The starting design is a 67-residue minibinder modelled against a bacterial DNA base-flipping protein.

Target sequence: MSDATFPQRVWQIVAAIPEGCVTTYGEVAQLAGSPRAARQVGGVLKRLPEGSQLPWHRVVNRYGAISLTGPGLQRQRQALLAEGVMVSGDGVVDLARYRWRP

Starting design: SEEEFNRKMLEATEHMARNPYMSLDEFREYLRKYFPDLTPEERQELIDVFIFFQMLRERRERRRAAQ

Predicted starting complex, target first:
Amino acid sequence: MSDATFPQRVWQIVAAIPEGCVTTYGEVAQLAGSPRAARQVGGVLKRLPEGSQLPWHRVVNRYGAISLTGPGLQRQRQALLAEGVMVSGDGVVDLARYRWRP
Amino acid sequence: SEEEFNRKMLEATEHMARNPYMSLDEFREYLRKYFPDLTPEERQELIDVFIFFQMLRERRERRRAAQ
Repeated sequence: MSDATFPQRVWQIVAAIPEGCVTTYGEVAQLAGSPRAARQVGGVLKRLPEGSQLPWHRVVNRYGAISLTGPGLQRQRQALLAEGVMVSGDGVVDLARYRWRP
Repeated sequence: SEEEFNRKMLEATEHMARNPYMSLDEFREYLRKYFPDLTPEERQELIDVFIFFQMLRERRERRRAAQ
């Protein structure tokens, strides 16, 4: 039986997302063993300490869109652009092109 | 404490993300150097996490090599 908590499983999965790829909150939830918990994945990532080195910026919603707004959207967008992931001005990633397939 | 171990777990997980090609031996050295106070059970739990991380990376590498 796995002793890892749900937040710990989310961290482990997110850490494994390669540079240049993205995934969705729903896919992280599925890989963590709780396929209906996409909103809870978002909560885990939101509670990360400031300055966390976990690559949470590689997680987007089911439409490929960044869920943050304003400065948060731009910060996540810039992080993805720096990794070679194309992101539209309004924060949308082409999932067909960039989705991580573990 | 449980809270302290949870923070160590996160820190180690962030280290794995930053060092995606690190070997198991290198990870053991990392734990010995930066978390010398882990119990044997805690150390094994972190090693299991590292093995899971490696499995996820190997699955991706096998897919790319098959293309």

The binder sits on the target through two helices. Helix 1 lies across target Q8, W11 and A15 and reaches the loop from L48 to P55. Helix 3 runs from target Q12 past A16 and P18 to the tail, W100 to P102. All structures and effects on binding here are computed, not measured. Each round makes one or two replacements in the running best binder, initially the starting design.

Binder N6 hydrogen-bonds to target Q8 and rests against W11. If the binder carried N6Y, would its predicted binding get stronger?

Prediction: No, it would weaken sharply, leaving no reliable pose. The bulky ring probably cannot reproduce the small amide's fit and hydrogen bond.

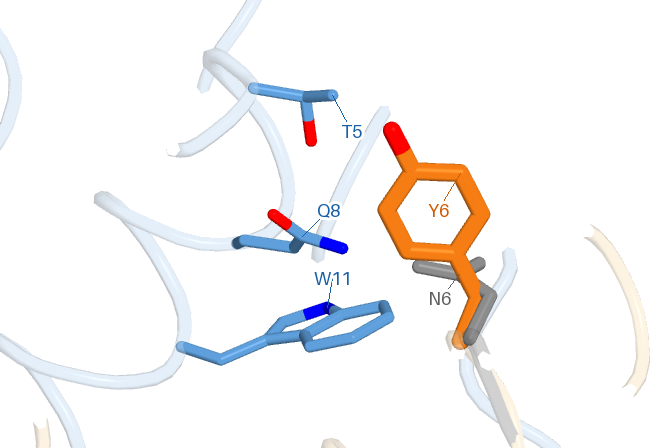
N6Y is laid onto the earlier pose, with the old side chain gray, the new one orange and target T5, Q8 and W11 blue. Throughout, dashed lines are the polar contacts of just the one model drawn; only those that persist from model to model count as bonds in the text.

Binder E14 lies along target S52, Q53 and L54, hydrogen-bonding to S52 and the Q53 backbone. Would E14H strengthen the modelled grip?

Prediction: No, it greatly weakens the grip. The binder's placement becomes uncertain, perhaps because histidine cannot match the two hydrogen bonds that glutamate makes to this loop.

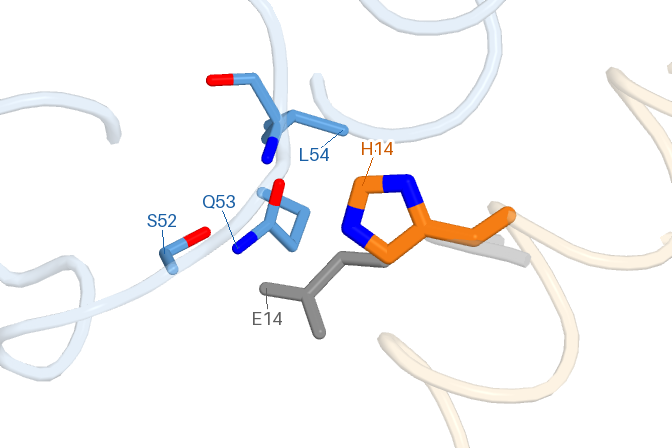
E14H is shown beside target S52, Q53 and L54.

Binder N6 meets target Q8 and W11, while binder L10 nestles among target W11, L48 and P49. Does the variant with N6R and L10P gain or lose predicted affinity?

Prediction: It loses a great deal, and no dependable pose emerges. Proline may disrupt helix 1, though its effect cannot be separated from the arginine's.

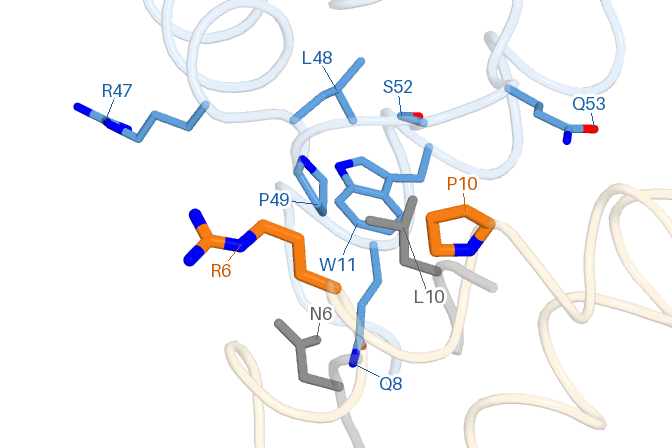
N6R and L10P appear with target residues including Q8, W11, L48 and P49.

Binder A17 touches target A15 and P55. With A17Q, would binding be expected to get stronger?

Prediction: No, it would become much weaker. The complex has no trustworthy arrangement, plausibly because glutamine overfills a space suited to a methyl group.

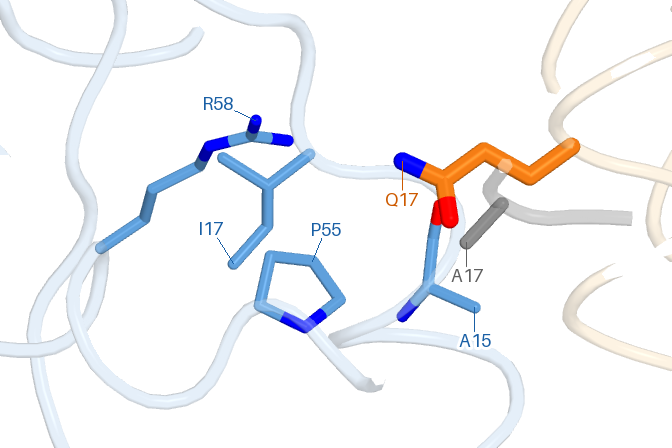
A17Q is shown near target A15, I17, P55 and R58.

Would N6F, replacing the binder amide that bonds to target Q8 and touches W11, strengthen the modelled grip?

Prediction: No, it weakens the grip severely and leaves the pose unresolved. Phenylalanine and tyrosine fare alike, suggesting that an aromatic ring is a poor substitute for the compact polar group here.

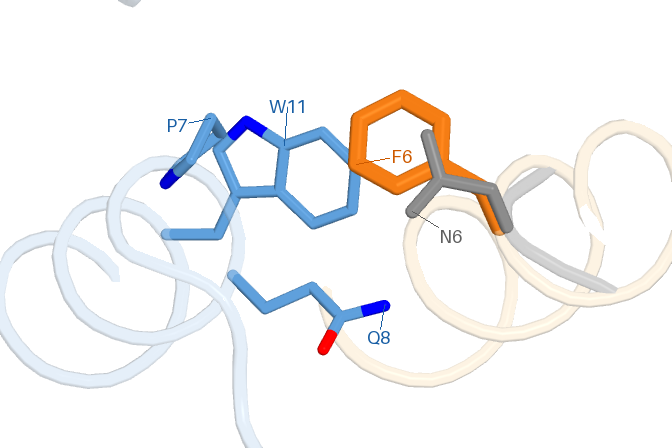
N6F is laid onto the earlier pose beside target P7, Q8 and W11.

Binder L10 contacts target W11, L48 and P49, and binder A17 contacts target A15 and P55. Does pairing L10I with A17L raise or lower predicted affinity?

Prediction: It lowers affinity steeply, with no reliable placement. Altered branching at position 10, extra bulk at 17, or both could be responsible.

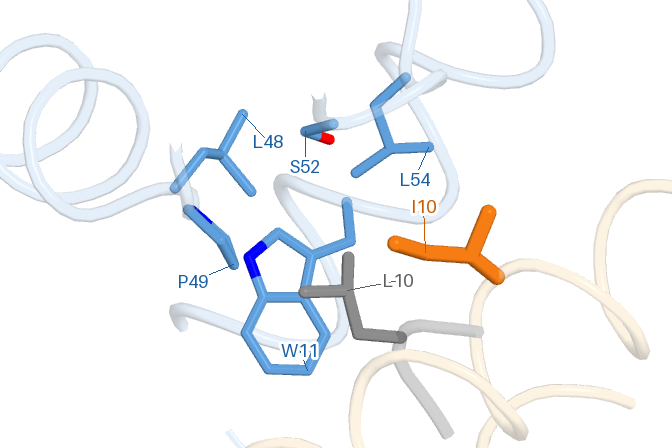
L10I appears among target W11, L48, P49, S52 and L54.

Binder R18 leans on target Q53. If the binder carried R18S, would its computed binding get stronger?

Prediction: No, it would weaken instead. Serine only grazes target Q53, and binder L56 loses contact with target A16. Arginine's length probably helps it reach the loop.

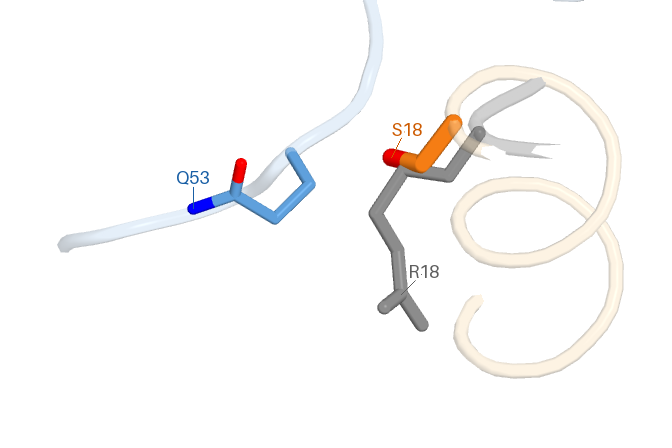
R18S is shown with target Q53.

In helix 3, binder R60 rests on target P18. Would R60Y strengthen the modelled grip?

Prediction: Yes, it strengthens binding greatly, and this variant becomes the running best. Tyrosine keeps target P18 and adds C21 and W100, so a flat ring seems to suit this largely nonpolar patch. The gain comes even though binder R57 now lies near the similarly charged target R58.

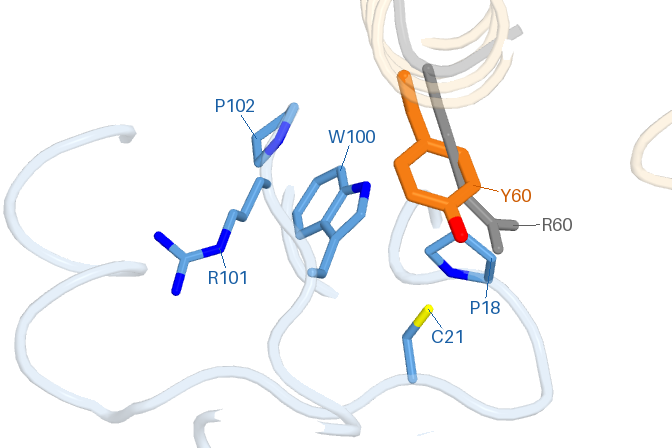
R60Y is shown with target P18, C21 and W100 to P102.

Binder L10 sits against target W11, L48 and P49. Does the running best gain or lose predicted affinity with L10I alone?

Prediction: It loses heavily, and the pose becomes unreliable. Isoleucine is the same size as leucine but branches nearer the backbone, which may spoil the fit or strain the helix. This replacement could therefore explain the earlier paired loss, leaving the effect of A17L unknown.

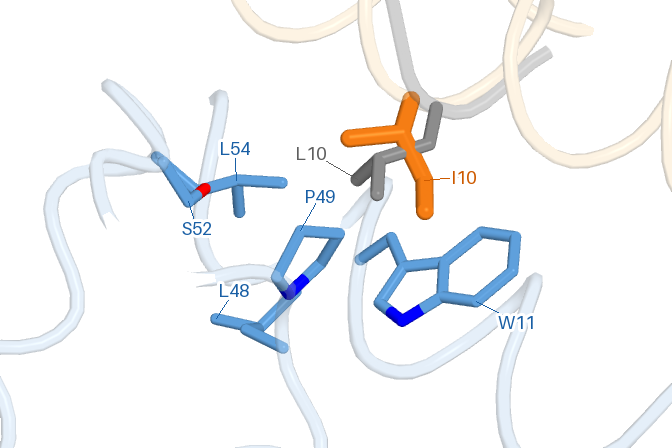
L10I is drawn beside target W11, L48, P49, S52 and L54.

Binder R57 hydrogen-bonds to the backbone of target A16 and lies near the positive target R58. With R57A, would predicted binding get stronger?

Prediction: No, it would weaken. Alanine makes no lasting contact, although binder L56 picks up target P102. Losing the hydrogen bond apparently outweighs any relief from charge repulsion.

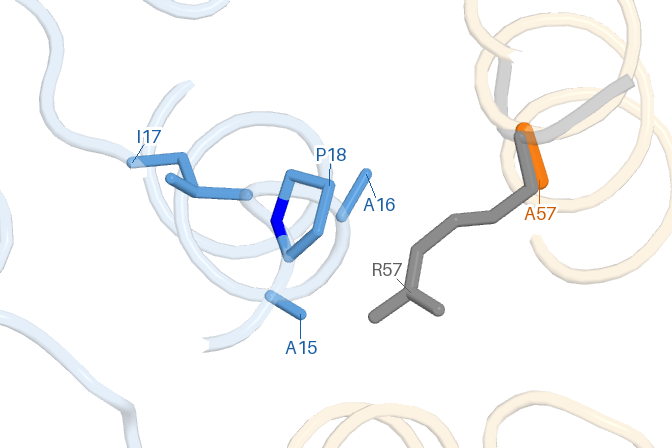
R57A appears alongside target A15 to P18.

Binder R57 bonds to the target A16 backbone, and binder Y60 covers target P18, C21 and W100. Would R57F with Y60L strengthen the modelled grip?

Prediction: No, the grip is far weaker, with no dependable pose. The pair removes a hydrogen-bond donor at 57 and a ring at 60, and either loss may matter.

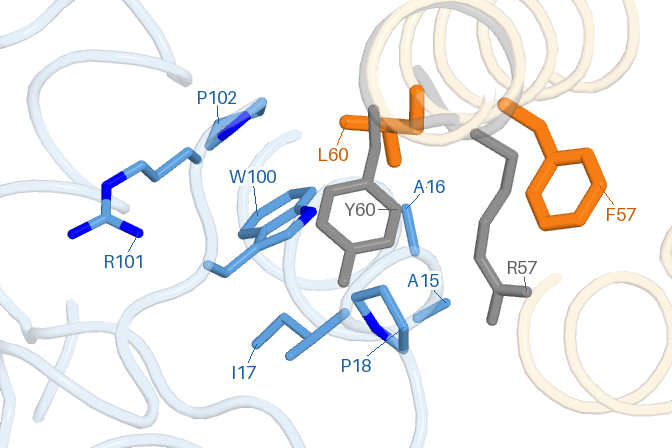
R57F and Y60L are shown with target A15 to P18 and W100 to P102.

Binder Y34, in helix 2, has no consistent target contact, while binder Y60 meets target P18, C21 and W100. Does the variant with Y34R and Y60H gain or lose predicted affinity?

Prediction: It gains affinity, and both replacements enter the running best. Binder R34 stays off the interface, and H60 keeps target P18 and W100 but lets go of C21. Binder T13 shifts from target W11 to Q12, and binder R57 settles against target A16 and P18. These adjustments may help, but this round cannot apportion the gain.

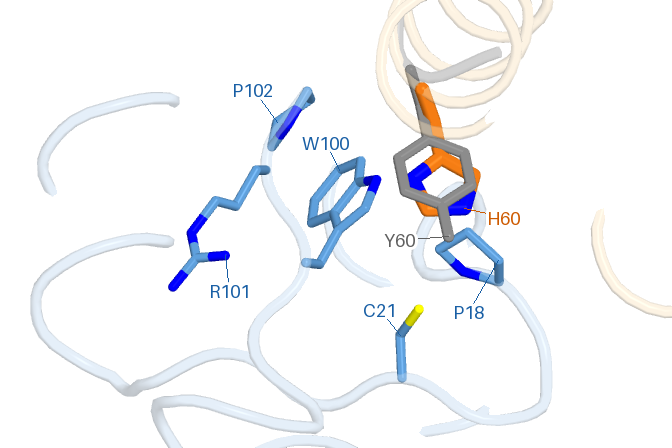
Y60H is drawn with target P18, C21 and W100 to P102.

Binder H60 touches target P18 and W100. If H60Y restored the tyrosine, would computed binding get stronger?

Prediction: No, it would stay about the same, so H60 remains. Tyrosine regains target C21, and binder T13 returns from target Q12 to W11. Either ring seems adequate, which points toward Y34R as the source of the previous gain, although it has no direct contact to explain this.

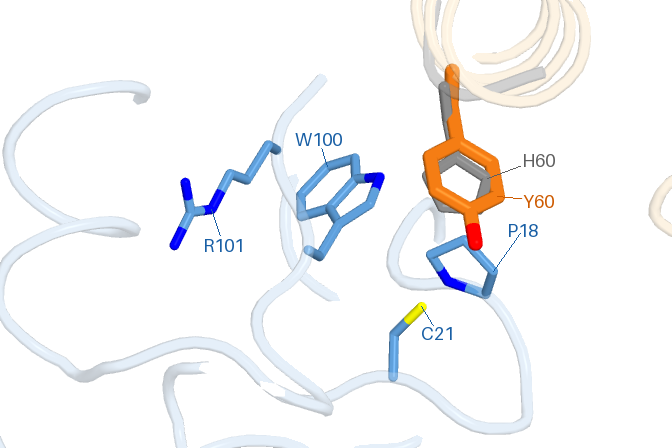
H60Y appears beside target P18, C21, W100 and R101.

Binder I51 makes no persistent target contact, and binder R63 now lies against target R101. Would I51H with R63W strengthen the modelled grip?

Prediction: Yes, it strengthens binding, and both are carried forward. Binder H51 stays off the interface, while W63 lies on target R101. Binder L56 adds target I13 and P102, and binder H60 hydrogen-bonds to the target R101 backbone. An indole may suit that arginine better than another positive charge does, but neither replacement is tested alone.

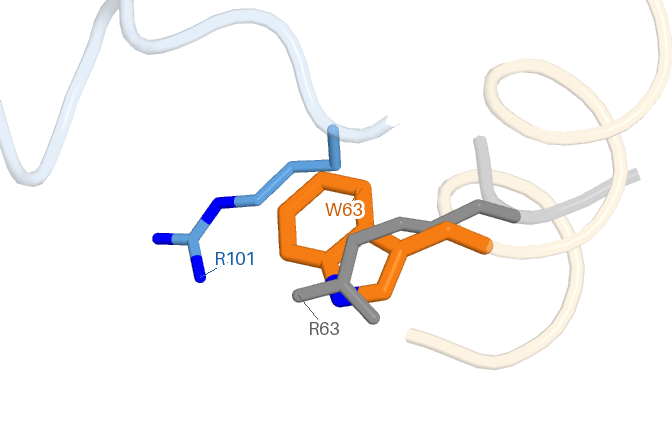
R63W is shown next to target R101.

Binder M9 touches target Q8, and binder R57 rests on target A16 and P18. Does combining M9D and R57Y raise or lower predicted affinity?

Prediction: It lowers affinity sharply. Binder D9 hydrogen-bonds to target Q8 and touches W11, but binder Y57 finds no stable partner. Among other shifts, binder A17 loses target P55 and binder L56 loses target P102. Placing a charge beside tryptophan and giving up the contacts at 57 could each be costly.

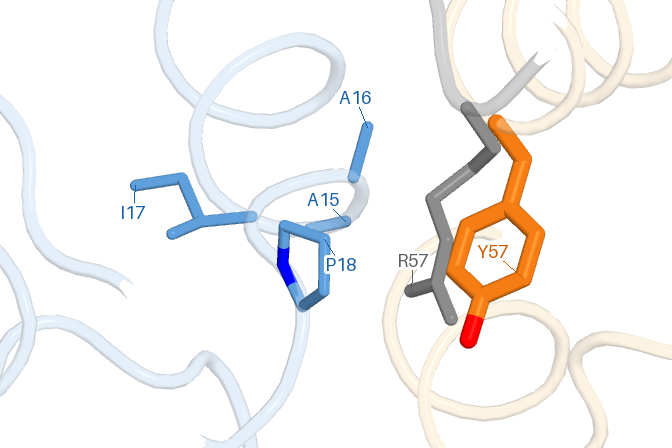
R57Y is drawn near target A15 to P18.

Binder V49 sits against target Q12. If the binder carried V49G, would its predicted binding get stronger?

Prediction: Yes, it would, and V49G joins the running best. Glycine hardly reaches target Q12, but binder M9 and T13 both gain contact with target W11. Although glycine usually destabilizes helices, removing bulk here may let helix 1 seat more closely.

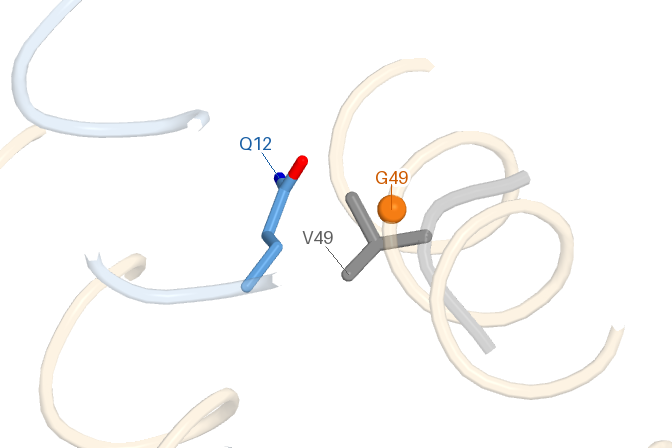
V49G is shown with target Q12.

Binder L10 meets target W11, L48 and P49, and binder W63 lies on target R101. Would L10W with W63E strengthen the modelled grip?

Prediction: No, it weakens the grip. Binder W10 keeps target W11 and P49 but misses L48, and binder E63 only brushes target R101. Binder H60 also loses its backbone hydrogen bond. Poorer packing at either end of the interface may be the cause, despite glutamate's complementary charge.

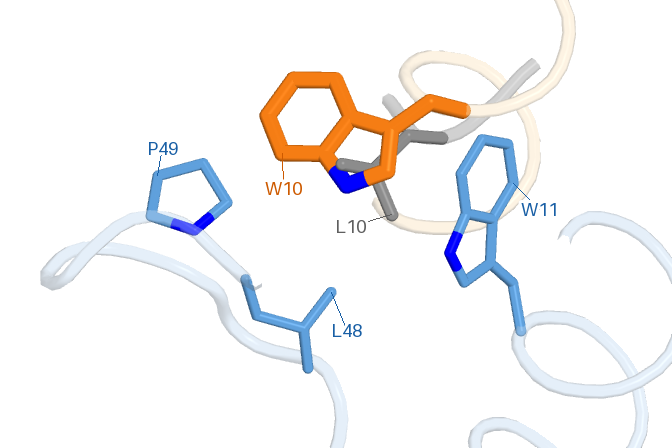
L10W appears among target W11, L48 and P49.

Binder M9 contacts target Q8 and W11, while binder G49 skims target Q12. Does the variant with M9L and G49H gain or lose predicted affinity?

Prediction: It loses affinity. Leucine keeps both partners, and histidine touches and hydrogen-bonds to target Q12, so the contacts do not explain the loss. A preference for little bulk at 49 would fit the valine and glycine results, but M9L may also contribute.

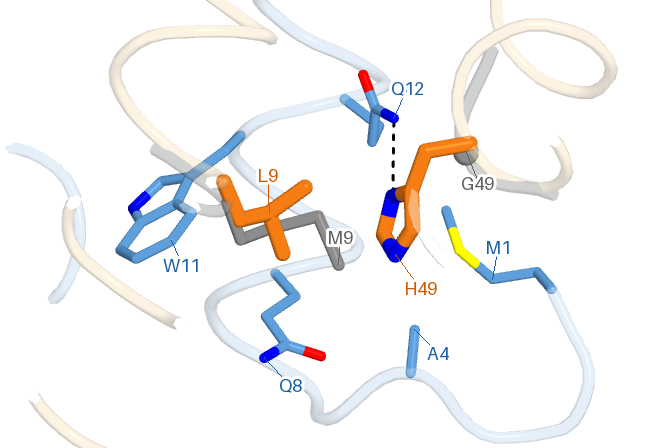
M9L and G49H are shown with target residues including Q8, W11 and Q12.

The best design overall carries Y34R, V49G, I51H, R60H and R63W. It is predicted to bind far better than the start, with a confidently modelled interface.

Final design: SEEEFNRKMLEATEHMARNPYMSLDEFREYLRKRFPDLTPEERQELIDGFHFFQMLRERHERWRAAQ

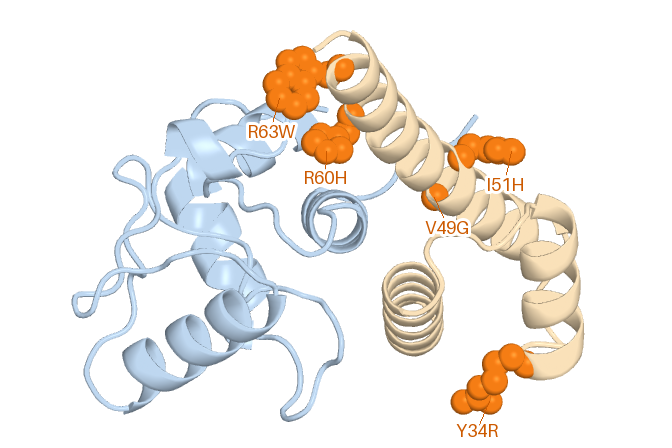
The whole final complex shows the target in pale blue, the binder in pale orange and the side chains that differ from the start as orange spheres.

On binder helix 1, the predictions favor a precise fit around target W11 and the nearby loop. That means a small amide at 6 for target Q8, leucine at 10 for target W11, L48 and P49, glutamate at 14 for target S52 and Q53, alanine at 17 beside target A15, and a long arginine at 18 for target Q53. Binder M9 and T13 complete this face.

On helix 3, they favor glycine at 49, arginine at 57 to reach the target A16 backbone, and histidine or tyrosine at 60 against target P18 and W100. Binder F52, F53 and L56 cover target Q12, I13, A15 and A16, and binder R59 bonds to target P102, though none of these four is varied. Tryptophan at 63, against target R101, is favored in combination with binder H51, and arginine at 34 may help indirectly.

The predictions argue against tyrosine or phenylalanine at binder position 6, isoleucine at 10, histidine at 14, added bulk at 17, and short side chains at 18 or 57. Proline or tryptophan at 10 and aromatic rings at 57 also look unfavorable, though that evidence comes only from paired replacements.